A nanobody against a Sporosarcina thioesterase domain

The surface this nanobody covered in the models was a stretch of neighbouring strands and nearby loops, on a thioesterase domain-containing protein from a species of Sporosarcina. Every structure and outcome here was computed, with designs judged at their predicted interface, and nothing was measured.

The target: MGDVCVKTVVSDKVKNINNTLHGGAIVSLMDVAISSTLRSIHPEPVTTVSLTTNFINPAEFGKTVYASASIVDSKSRIRYVNSRVLDEDGKVIADGMGVFSLLKTNNKT

The starting nanobody: QVQLQESGGGLVQPGGSLRLSCAASGSTSRVFLWGWYRQPPGKQREWVATISPLGDPNYADSVKGRFAISRDNAKNTVYLQMNDLKPEDTAVYYCNAMTVTSNSWGQGTQVTVSS

Co-folded model of the target and the binder:
Amino acid sequence: MGDVCVKTVVSDKVKNINNTLHGGAIVSLMDVAISSTLRSIHPEPVTTVSLTTNFINPAEFGKTVYASASIVDSKSRIRYVNSRVLDEDGKVIADGMGVFSLLKTNNKT
Amino acid sequence: QVQLQESGGGLVQPGGSLRLSCAASGSTSRVFLWGWYRQPPGKQREWVATISPLGDPNYADSVKGRFAISRDNAKNTVYLQMNDLKPEDTAVYYCNAMTVTSNSWGQGTQVTVSS
């Protein structure tokens, strides 16, 4: 279990009308948190097979949001991972479940 | 299923200090966000402080400058240092531990500030 957490500030989004970009940013933050957690434990590169996200509360302008992940199970090169995004006050912004794959590495003896 | 063990409450004079501790055990999930909440007599539970996995604290205005939250990730423990205590700080204090999958509460510890 890696102690990896990533953060970003919901600031300045000089926004546009595109709420989809904000949802995409949350998913990207979750993906980074999961990938970083797996890389902290495994030497192999990782790739995303799937990541399902539930958007629960809006991320408020001016607040910092944090993403973290926890490995649920492992089978062969597959890792099953939960992730969550919270704001600085503990409000749940999003939950996610992901399937990630460890890629084969060149074995150099 | 994170289990929380609180300690450090008690009776203290105005202007005094107390340090609360809360340790998590049980589940293998590490605590993502620690929080302290309090319930004054006859009132609803209110937020006091949170601390992120990166050590970034956040405080309610009523305690800012007097209370300090900290965490020890190796011990899976959160602390609340309470200085310059006032009668209005009298409450049952609860620790809260959020993991990626769960949200757990302690049983509470009584803090009484009385002259």
């Amino acid at each position: 279990m890696g102690d990896v957490c990533v953060k970003t500030v919901v600031s300045d989004k000089v926004k546009n009308i595109n709420n989809t970009l904000h949802g995409g940013a949350i998913v990207s933050l979750m993906d980074v948190a999961i990938s970083s957690t797996l890389r902290s434990i495994h030497p192999e590169p990782v790739t995303t097979v799937s990541l399902t996200t539930n958007f629960i509360n809006p991320a408020e302008f001016g607040k910092t949001v944090y993403a973290s992940a926890s490995i649920v199970d492992s089978k062969s090169r597959i890792r099953y991972v939960n992730s969550r995004v919270l704001d600085e006050d503990g409000k749940v912004i999003a939950d996610g479940m992901g399937v990630f794959s460890l890629l084969k590495t060149n074995n150099k003896t | 299923q994170v289990q929380l063990q609180e300690s450090g409450g008690g009776l203290v004079q105005p202007g005094g200090s107390l340090r609360l501790s809360c340790a998590a055990s049980g589940s293998t999930s590490r605590v993502f966000l620690w929080g302290w909440y309090r319930q004054p007599p006859g009132k609803q539970r209110e937020w006091v402080a949170t601390i992120s996995p990166l050590g970034d604290p956040n405080y309610a205005d009523s305690v800012k400058g007097r209370f300090a939250i900290s965490r020890d990730n190796a011990k899976n423990t959160v602390y609340l240092q309470m200085n310059d205590l006032k009668p209005e700080d009298t409450a049952v204090y609860y620790c809260n531990a959020m993991t990626v999958t769960s949200n757990s509460w302690g049983q509470g510890t009584q803090v009484t500030v009385s002259s």

Numbering ran sequentially along each chain, without an antibody scheme. Mutations were always in the binder, and each round was built on and compared with the template, the best design so far.

Round one tried Phe32Tyr in CDR1, where the phenylalanine lay against the target's Tyr66, Ala67, Ser68, Arg84 and Leu86. The mutation lowered predicted affinity, and no reliable pose emerged. The added hydroxyl may have found neither room nor a partner.

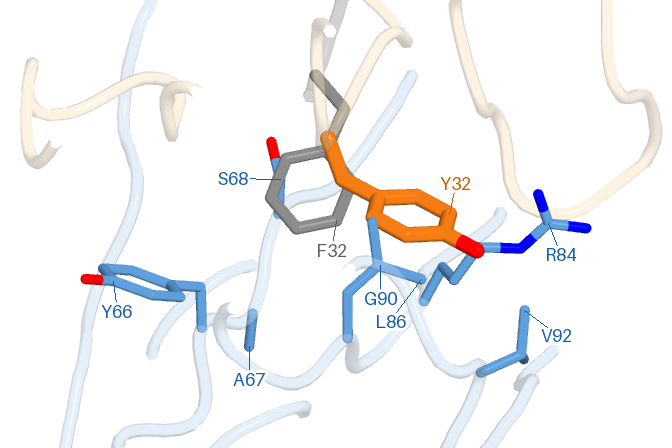
Phe32Tyr overlaid on the template's pose near Tyr66, Arg84 and Leu86, with the old side chain gray, the new one orange and target residues blue. The close-ups each come from a single predicted structure, whose polar contacts are dashed; only those that persist from model to model count as bonds in the text.

Round two paired Thr99Gln with Val100Tyr in CDR3. Both original residues made backbone hydrogen bonds to the target's Arg84, and the valine rested on Ser68, Ala69, Ser70, Asn82 and Ser83. The pair left the modelled hold looser, with the binder's placement uncertain. Tyrosine may have been too bulky, though either mutation could have been responsible.

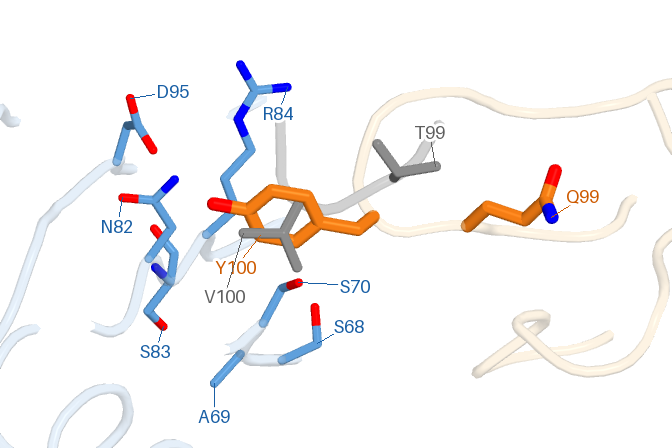
Thr99Gln and Val100Tyr near the target's Ser70, Asn82 and Arg84.

Round three combined Phe32Tyr with Met98Leu in CDR3, where both original side chains touched the target's Leu86. What followed was impaired predicted binding, without a dependable pose. Tyrosine had already done this alone, so the leucine's effect remained unknown.

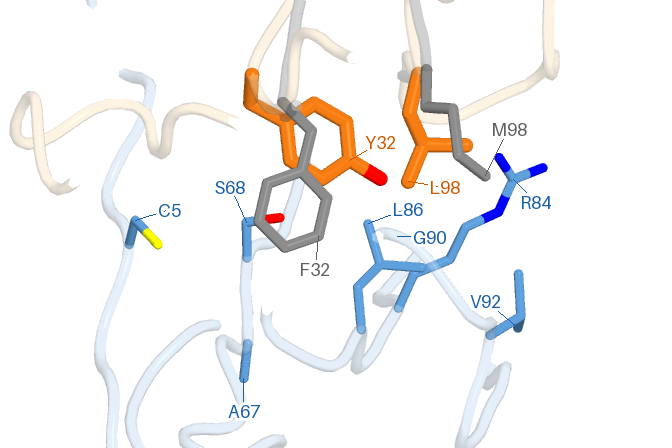
Phe32Tyr and Met98Leu near the target's Arg84 and Leu86.

Round four made Asn58Asp in CDR2, where the asparagine only grazed the target's Glu88 and Asp89. The predicted complex was likely looser than the template's, and its arrangement was unclear. A negative charge beside two acidic residues was plausibly repelled.

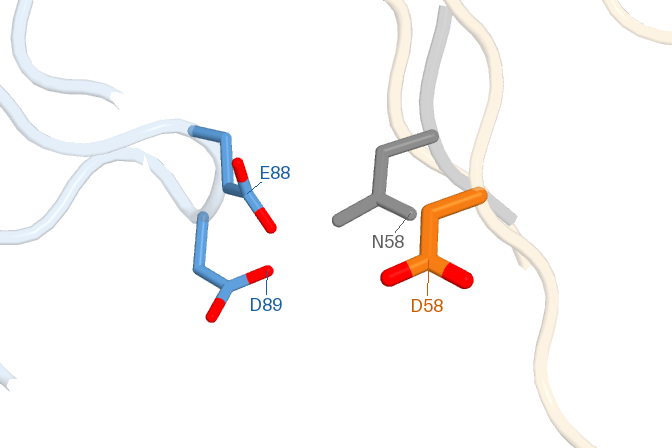
Asn58Asp beside the target's Glu88 and Asp89.

Round five tested Asp56Asn in CDR2. The aspartate formed a salt bridge with the target's Lys7 and a hydrogen bond with Tyr66. Computed affinity fell, and the binder could not be placed reliably. Asparagine has nearly the same shape but is neutral, suggesting that the charge mattered.

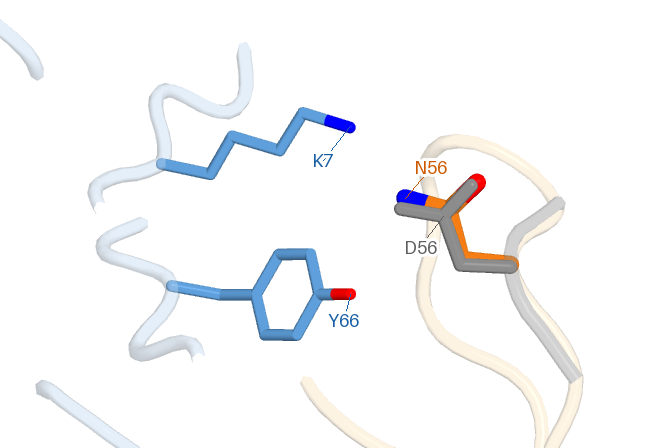
Asp56Asn overlaid on the template's pose near the target's Lys7 and Tyr66.

Round six brought Arg30Met in CDR1 together with Asn58Ser. The arginine had a salt bridge to the target's Asp3, while the asparagine brushed Glu88 and Asp89. The predicted hold loosened, leaving no trustworthy pose. Methionine cannot form that bridge, but the serine may also have contributed.

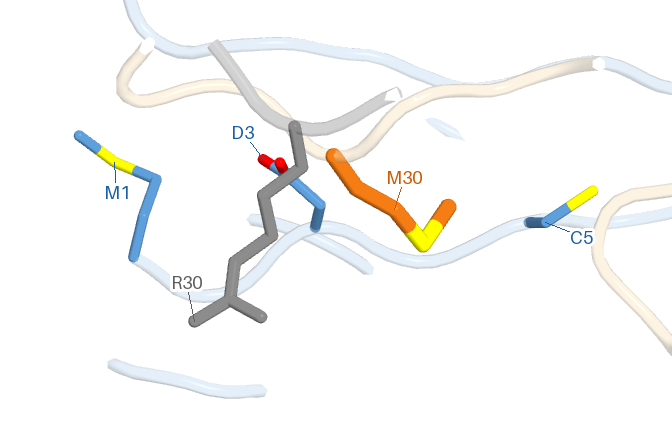
Arg30Met near the target's Met1, Asp3 and Cys5.

Round seven introduced Arg30Tyr and Leu33Phe in CDR1, replacing residues that touched the target's Asp3 and Leu86, respectively. Modelled binding suffered, and the geometry stayed unresolved. The lost positive charge or crowding by the phenylalanine could explain it.

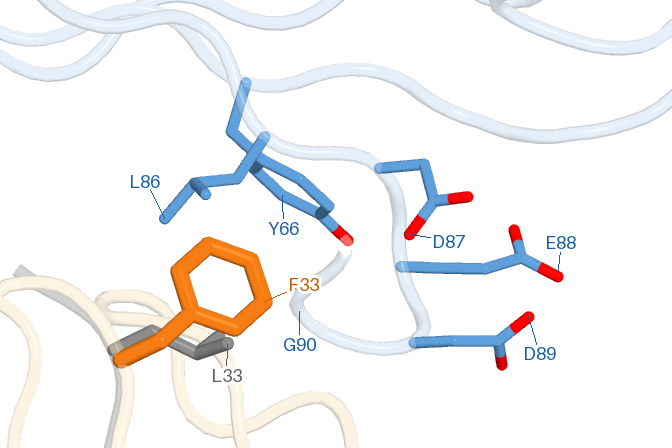
Leu33Phe near the target's Tyr66 and Leu86.

Round eight joined Ser52Asp and Asp56Phe in CDR2. Both original residues met the target's Tyr66, and the aspartate also paired with Lys7. The complex was predicted to be looser, with no clear binding mode. Moving the acid to position 52 apparently did not compensate, although the two effects could not be separated.

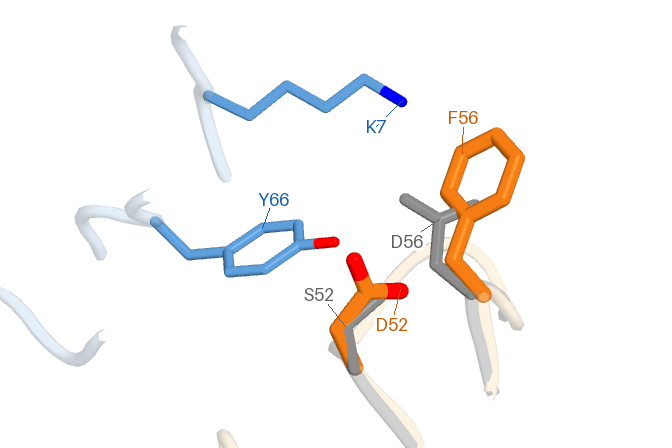
Ser52Asp and Asp56Phe overlaid on the template's pose near the target's Lys7 and Tyr66.

Round nine tried Asn58His, at the position that lightly touched the target's Glu88 and Asp89. This raised predicted affinity greatly. The histidine hydrogen-bonded to Tyr66 and Glu88 and lay against the latter, its polar ring apparently reaching partners the asparagine had not. The binder's framework Tyr37 also gained a hydrogen bond to the backbone of Asp89, and its Asp56 settled against Tyr66. This design became the template.

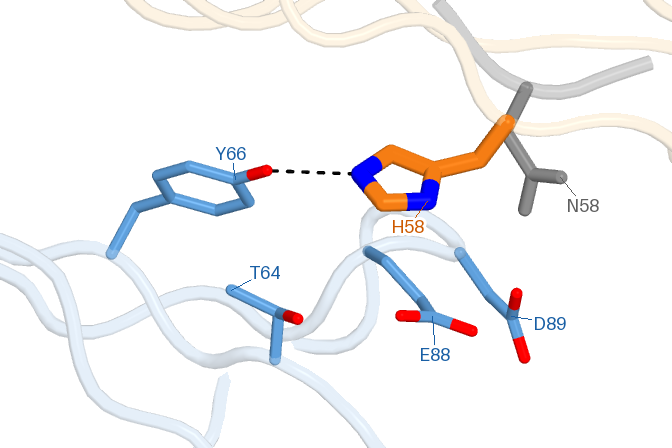
Asn58His among the target's Tyr66, Glu88 and Asp89.

Round ten made Val100Leu, where the valine sat on the target's Ser68 to Ser70, Asn82 and Ser83. It left the modelled hold far looser. Leucine kept the first three contacts and the backbone bond to Arg84, and now leaned on that arginine, but lost Asn82 and Ser83. The binder's Leu54 gained contact with Tyr66, while its Trp47 and Thr101 lost Asp89 and Asn82, respectively. The longer side chain probably fitted less snugly.

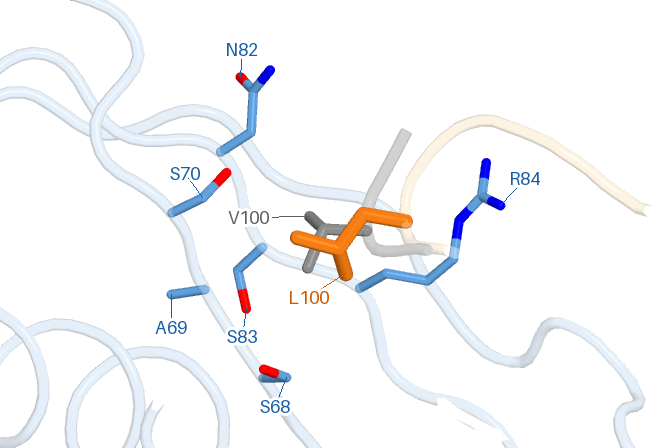
Val100Leu near the target's Ser68, Ser70, Asn82 and Arg84.

Round eleven combined Pro57Lys in CDR2 with Asn103Asp in CDR3, at positions that had no consistent contact with the target. What followed was enhanced predicted binding. Lys57 still had no stable partner, but Asp103 formed a salt bridge with the target's Arg84, a plausible cause that was never tested alone. The binder's Arg30 gained a hydrogen bond to Ser70, Phe32 reached Cys5 and Leu33 reached Tyr66. Its Val100 lost the backbone bond to Arg84, Leu54 left Cys5 and Thr101 left Asn82. Both mutations joined His58 in the template.

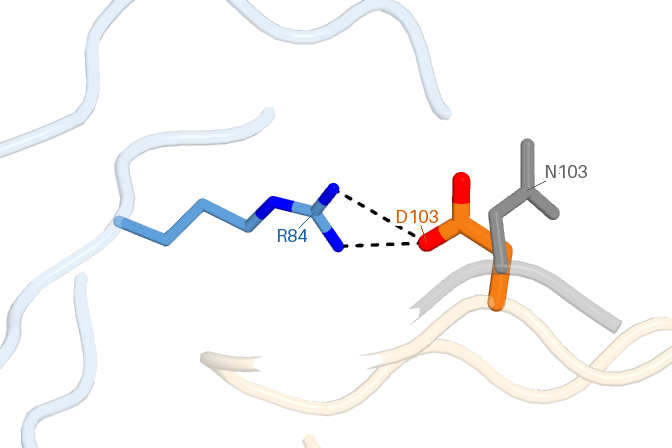
Asn103Asp beside the target's Arg84.

Round twelve tested Phe32Asn, removing a ring that now touched the target's Cys5, Tyr66 to Ser68, Arg84 and Leu86. The predicted complex was likely far looser, and no credible pose was found. A small polar amide presumably could not replace that broad nonpolar surface.

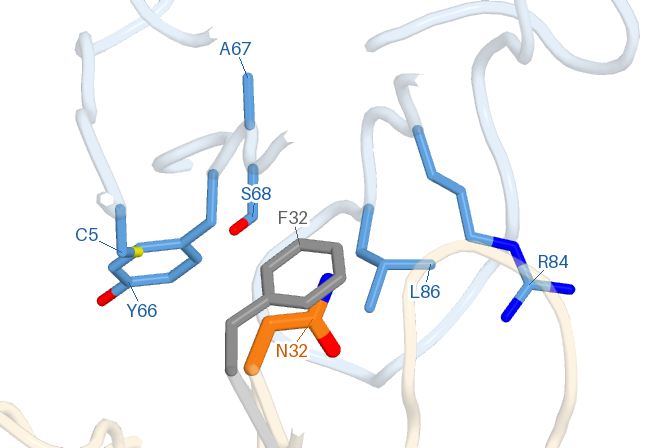
Phe32Asn overlaid on the template's pose near the target's Tyr66, Arg84 and Leu86.

Round thirteen tried His58Tyr, where the histidine touched and hydrogen-bonded to the target's Tyr66 and Glu88. Predicted affinity dropped sharply, with the pose left in doubt. An aromatic ring alone seemed insufficient, perhaps because histidine's size and nitrogen positions mattered.

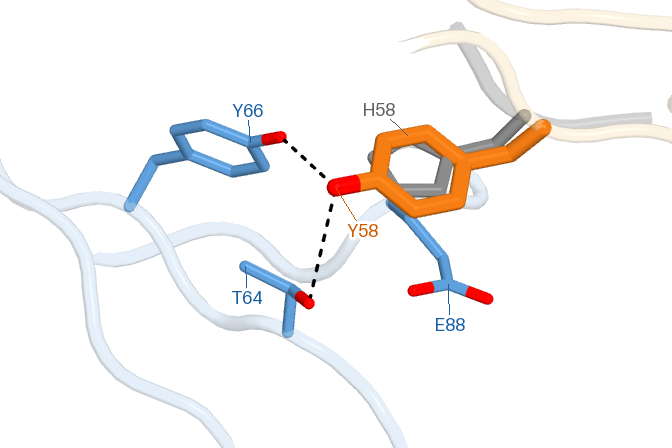
His58Tyr near the target's Thr64, Tyr66 and Glu88.

Round fourteen returned to Phe32Tyr on the current template, with the phenylalanine nestled among the target's Cys5, Tyr66, Arg84 and Leu86. The computed hold was much looser, again without a reliable structure. The intervening mutations had apparently not made the hydroxyl any more welcome.

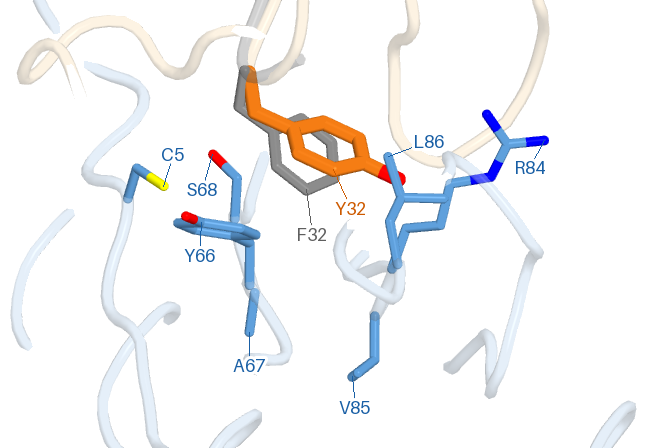
Phe32Tyr overlaid on the template's pose near the target's Cys5, Tyr66 and Leu86.

Round fifteen made Asp56Ser, replacing the partner of the target's Lys7 and Tyr66. Modelled binding was severely impaired, and the binder's position was uncertain. Like asparagine and phenylalanine, serine lacks the negative charge that probably anchored this position.

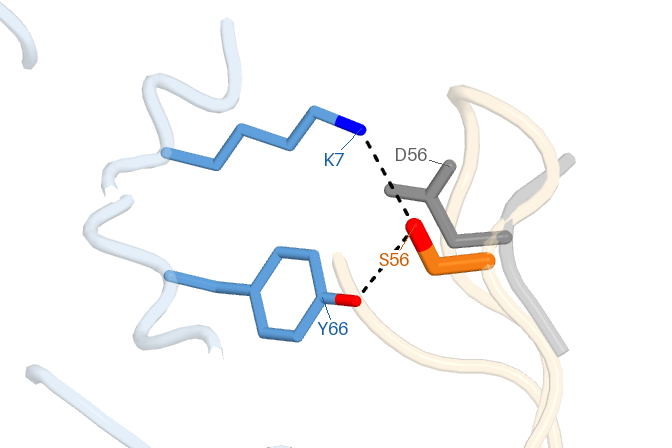
Asp56Ser near the target's Lys7 and Tyr66.

Round sixteen introduced Ser52Arg, where the small serine rested against the target's Tyr66. The complex was expected to be far looser, and no convincing pose appeared. Arginine may have crowded the site or been repelled by the target's Lys7.

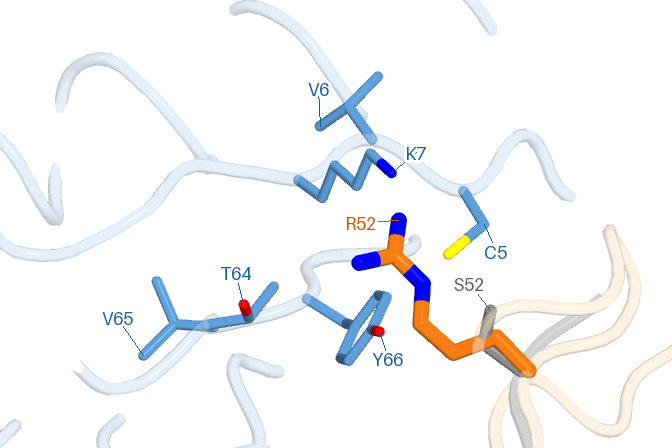
Ser52Arg overlaid on the template's pose near the target's Lys7 and Tyr66.

Round seventeen tested Pro53Asn in CDR2, where the proline by then only skimmed the target's Cys5. The mutation raised predicted affinity. Asparagine sat against Cys5, and the binder's neighbouring Leu54 gained contacts with Cys5 and Tyr66. Removing proline's backbone constraint may have let the loop settle closer. Asn53 joined the template.

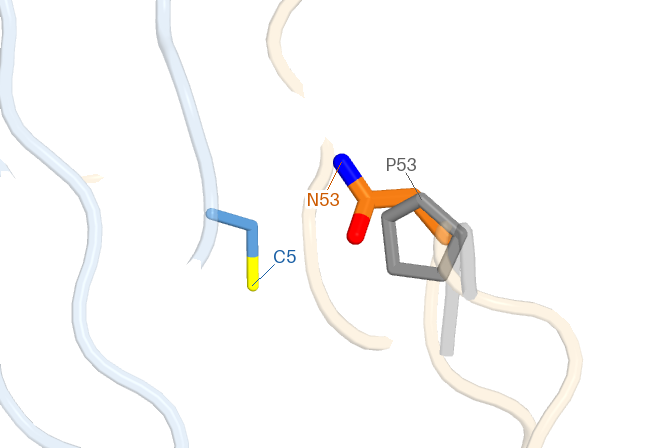
Pro53Asn beside the target's Cys5.

Round eighteen paired Phe32Thr with Thr50Ser in CDR2. The phenylalanine covered its patch around the target's Tyr66 and Leu86, while Thr50 touched Glu88 and Asp89 and hydrogen-bonded to the Glu88 backbone. The predicted hold became far looser, with no dependable pose. Losing the ring would fit the earlier results at position 32, but the serine's share was unknown.

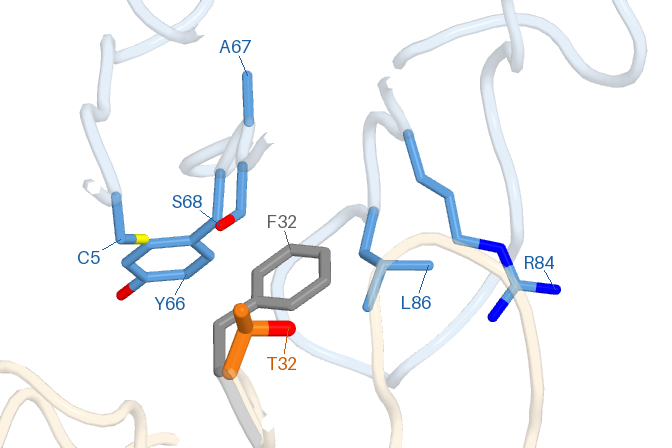
Phe32Thr overlaid on the template's pose near the target's Tyr66, Arg84 and Leu86.

The best design overall carried Pro53Asn, Pro57Lys, Asn58His and Asn103Asp. It had a confidently modelled interface and far better predicted binding than the start.

Its sequence: QVQLQESGGGLVQPGGSLRLSCAASGSTSRVFLWGWYRQPPGKQREWVATISNLGDKHYADSVKGRFAISRDNAKNTVYLQMNDLKPEDTAVYYCNAMTVTSDSWGQGTQVTVSS

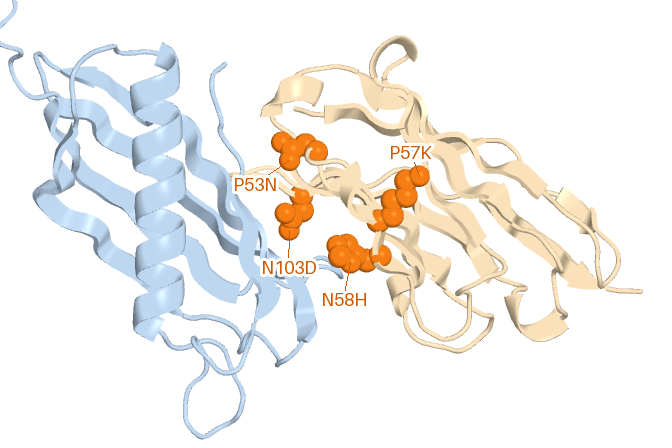
The whole final complex, with the target pale blue, the binder pale orange and the side chains that differ from the start as orange spheres.

So what did this target want from a binder? The predictions favored phenylalanine at binder position 32, on the patch around the target's Tyr66 and Leu86, and a compact valine at 100. Around the target's Tyr66 they favored a small serine at 52, an aspartate at 56 paired with Lys7, and a histidine at 58 that also reached Glu88. Asparagine was preferred to proline at 53, beside Cys5. Arginine at 30 facing the target's Asp3 and aspartate at 103 facing Arg84 completed the charge pairing, though both were changed only alongside other mutations, and Lys57 had no evident role.

The predictions argued against polar replacements at 32, even tyrosine, and against larger side chains at 52 and 100. They also disfavored removing the charge at 56, or putting an acid or a tyrosine at 58.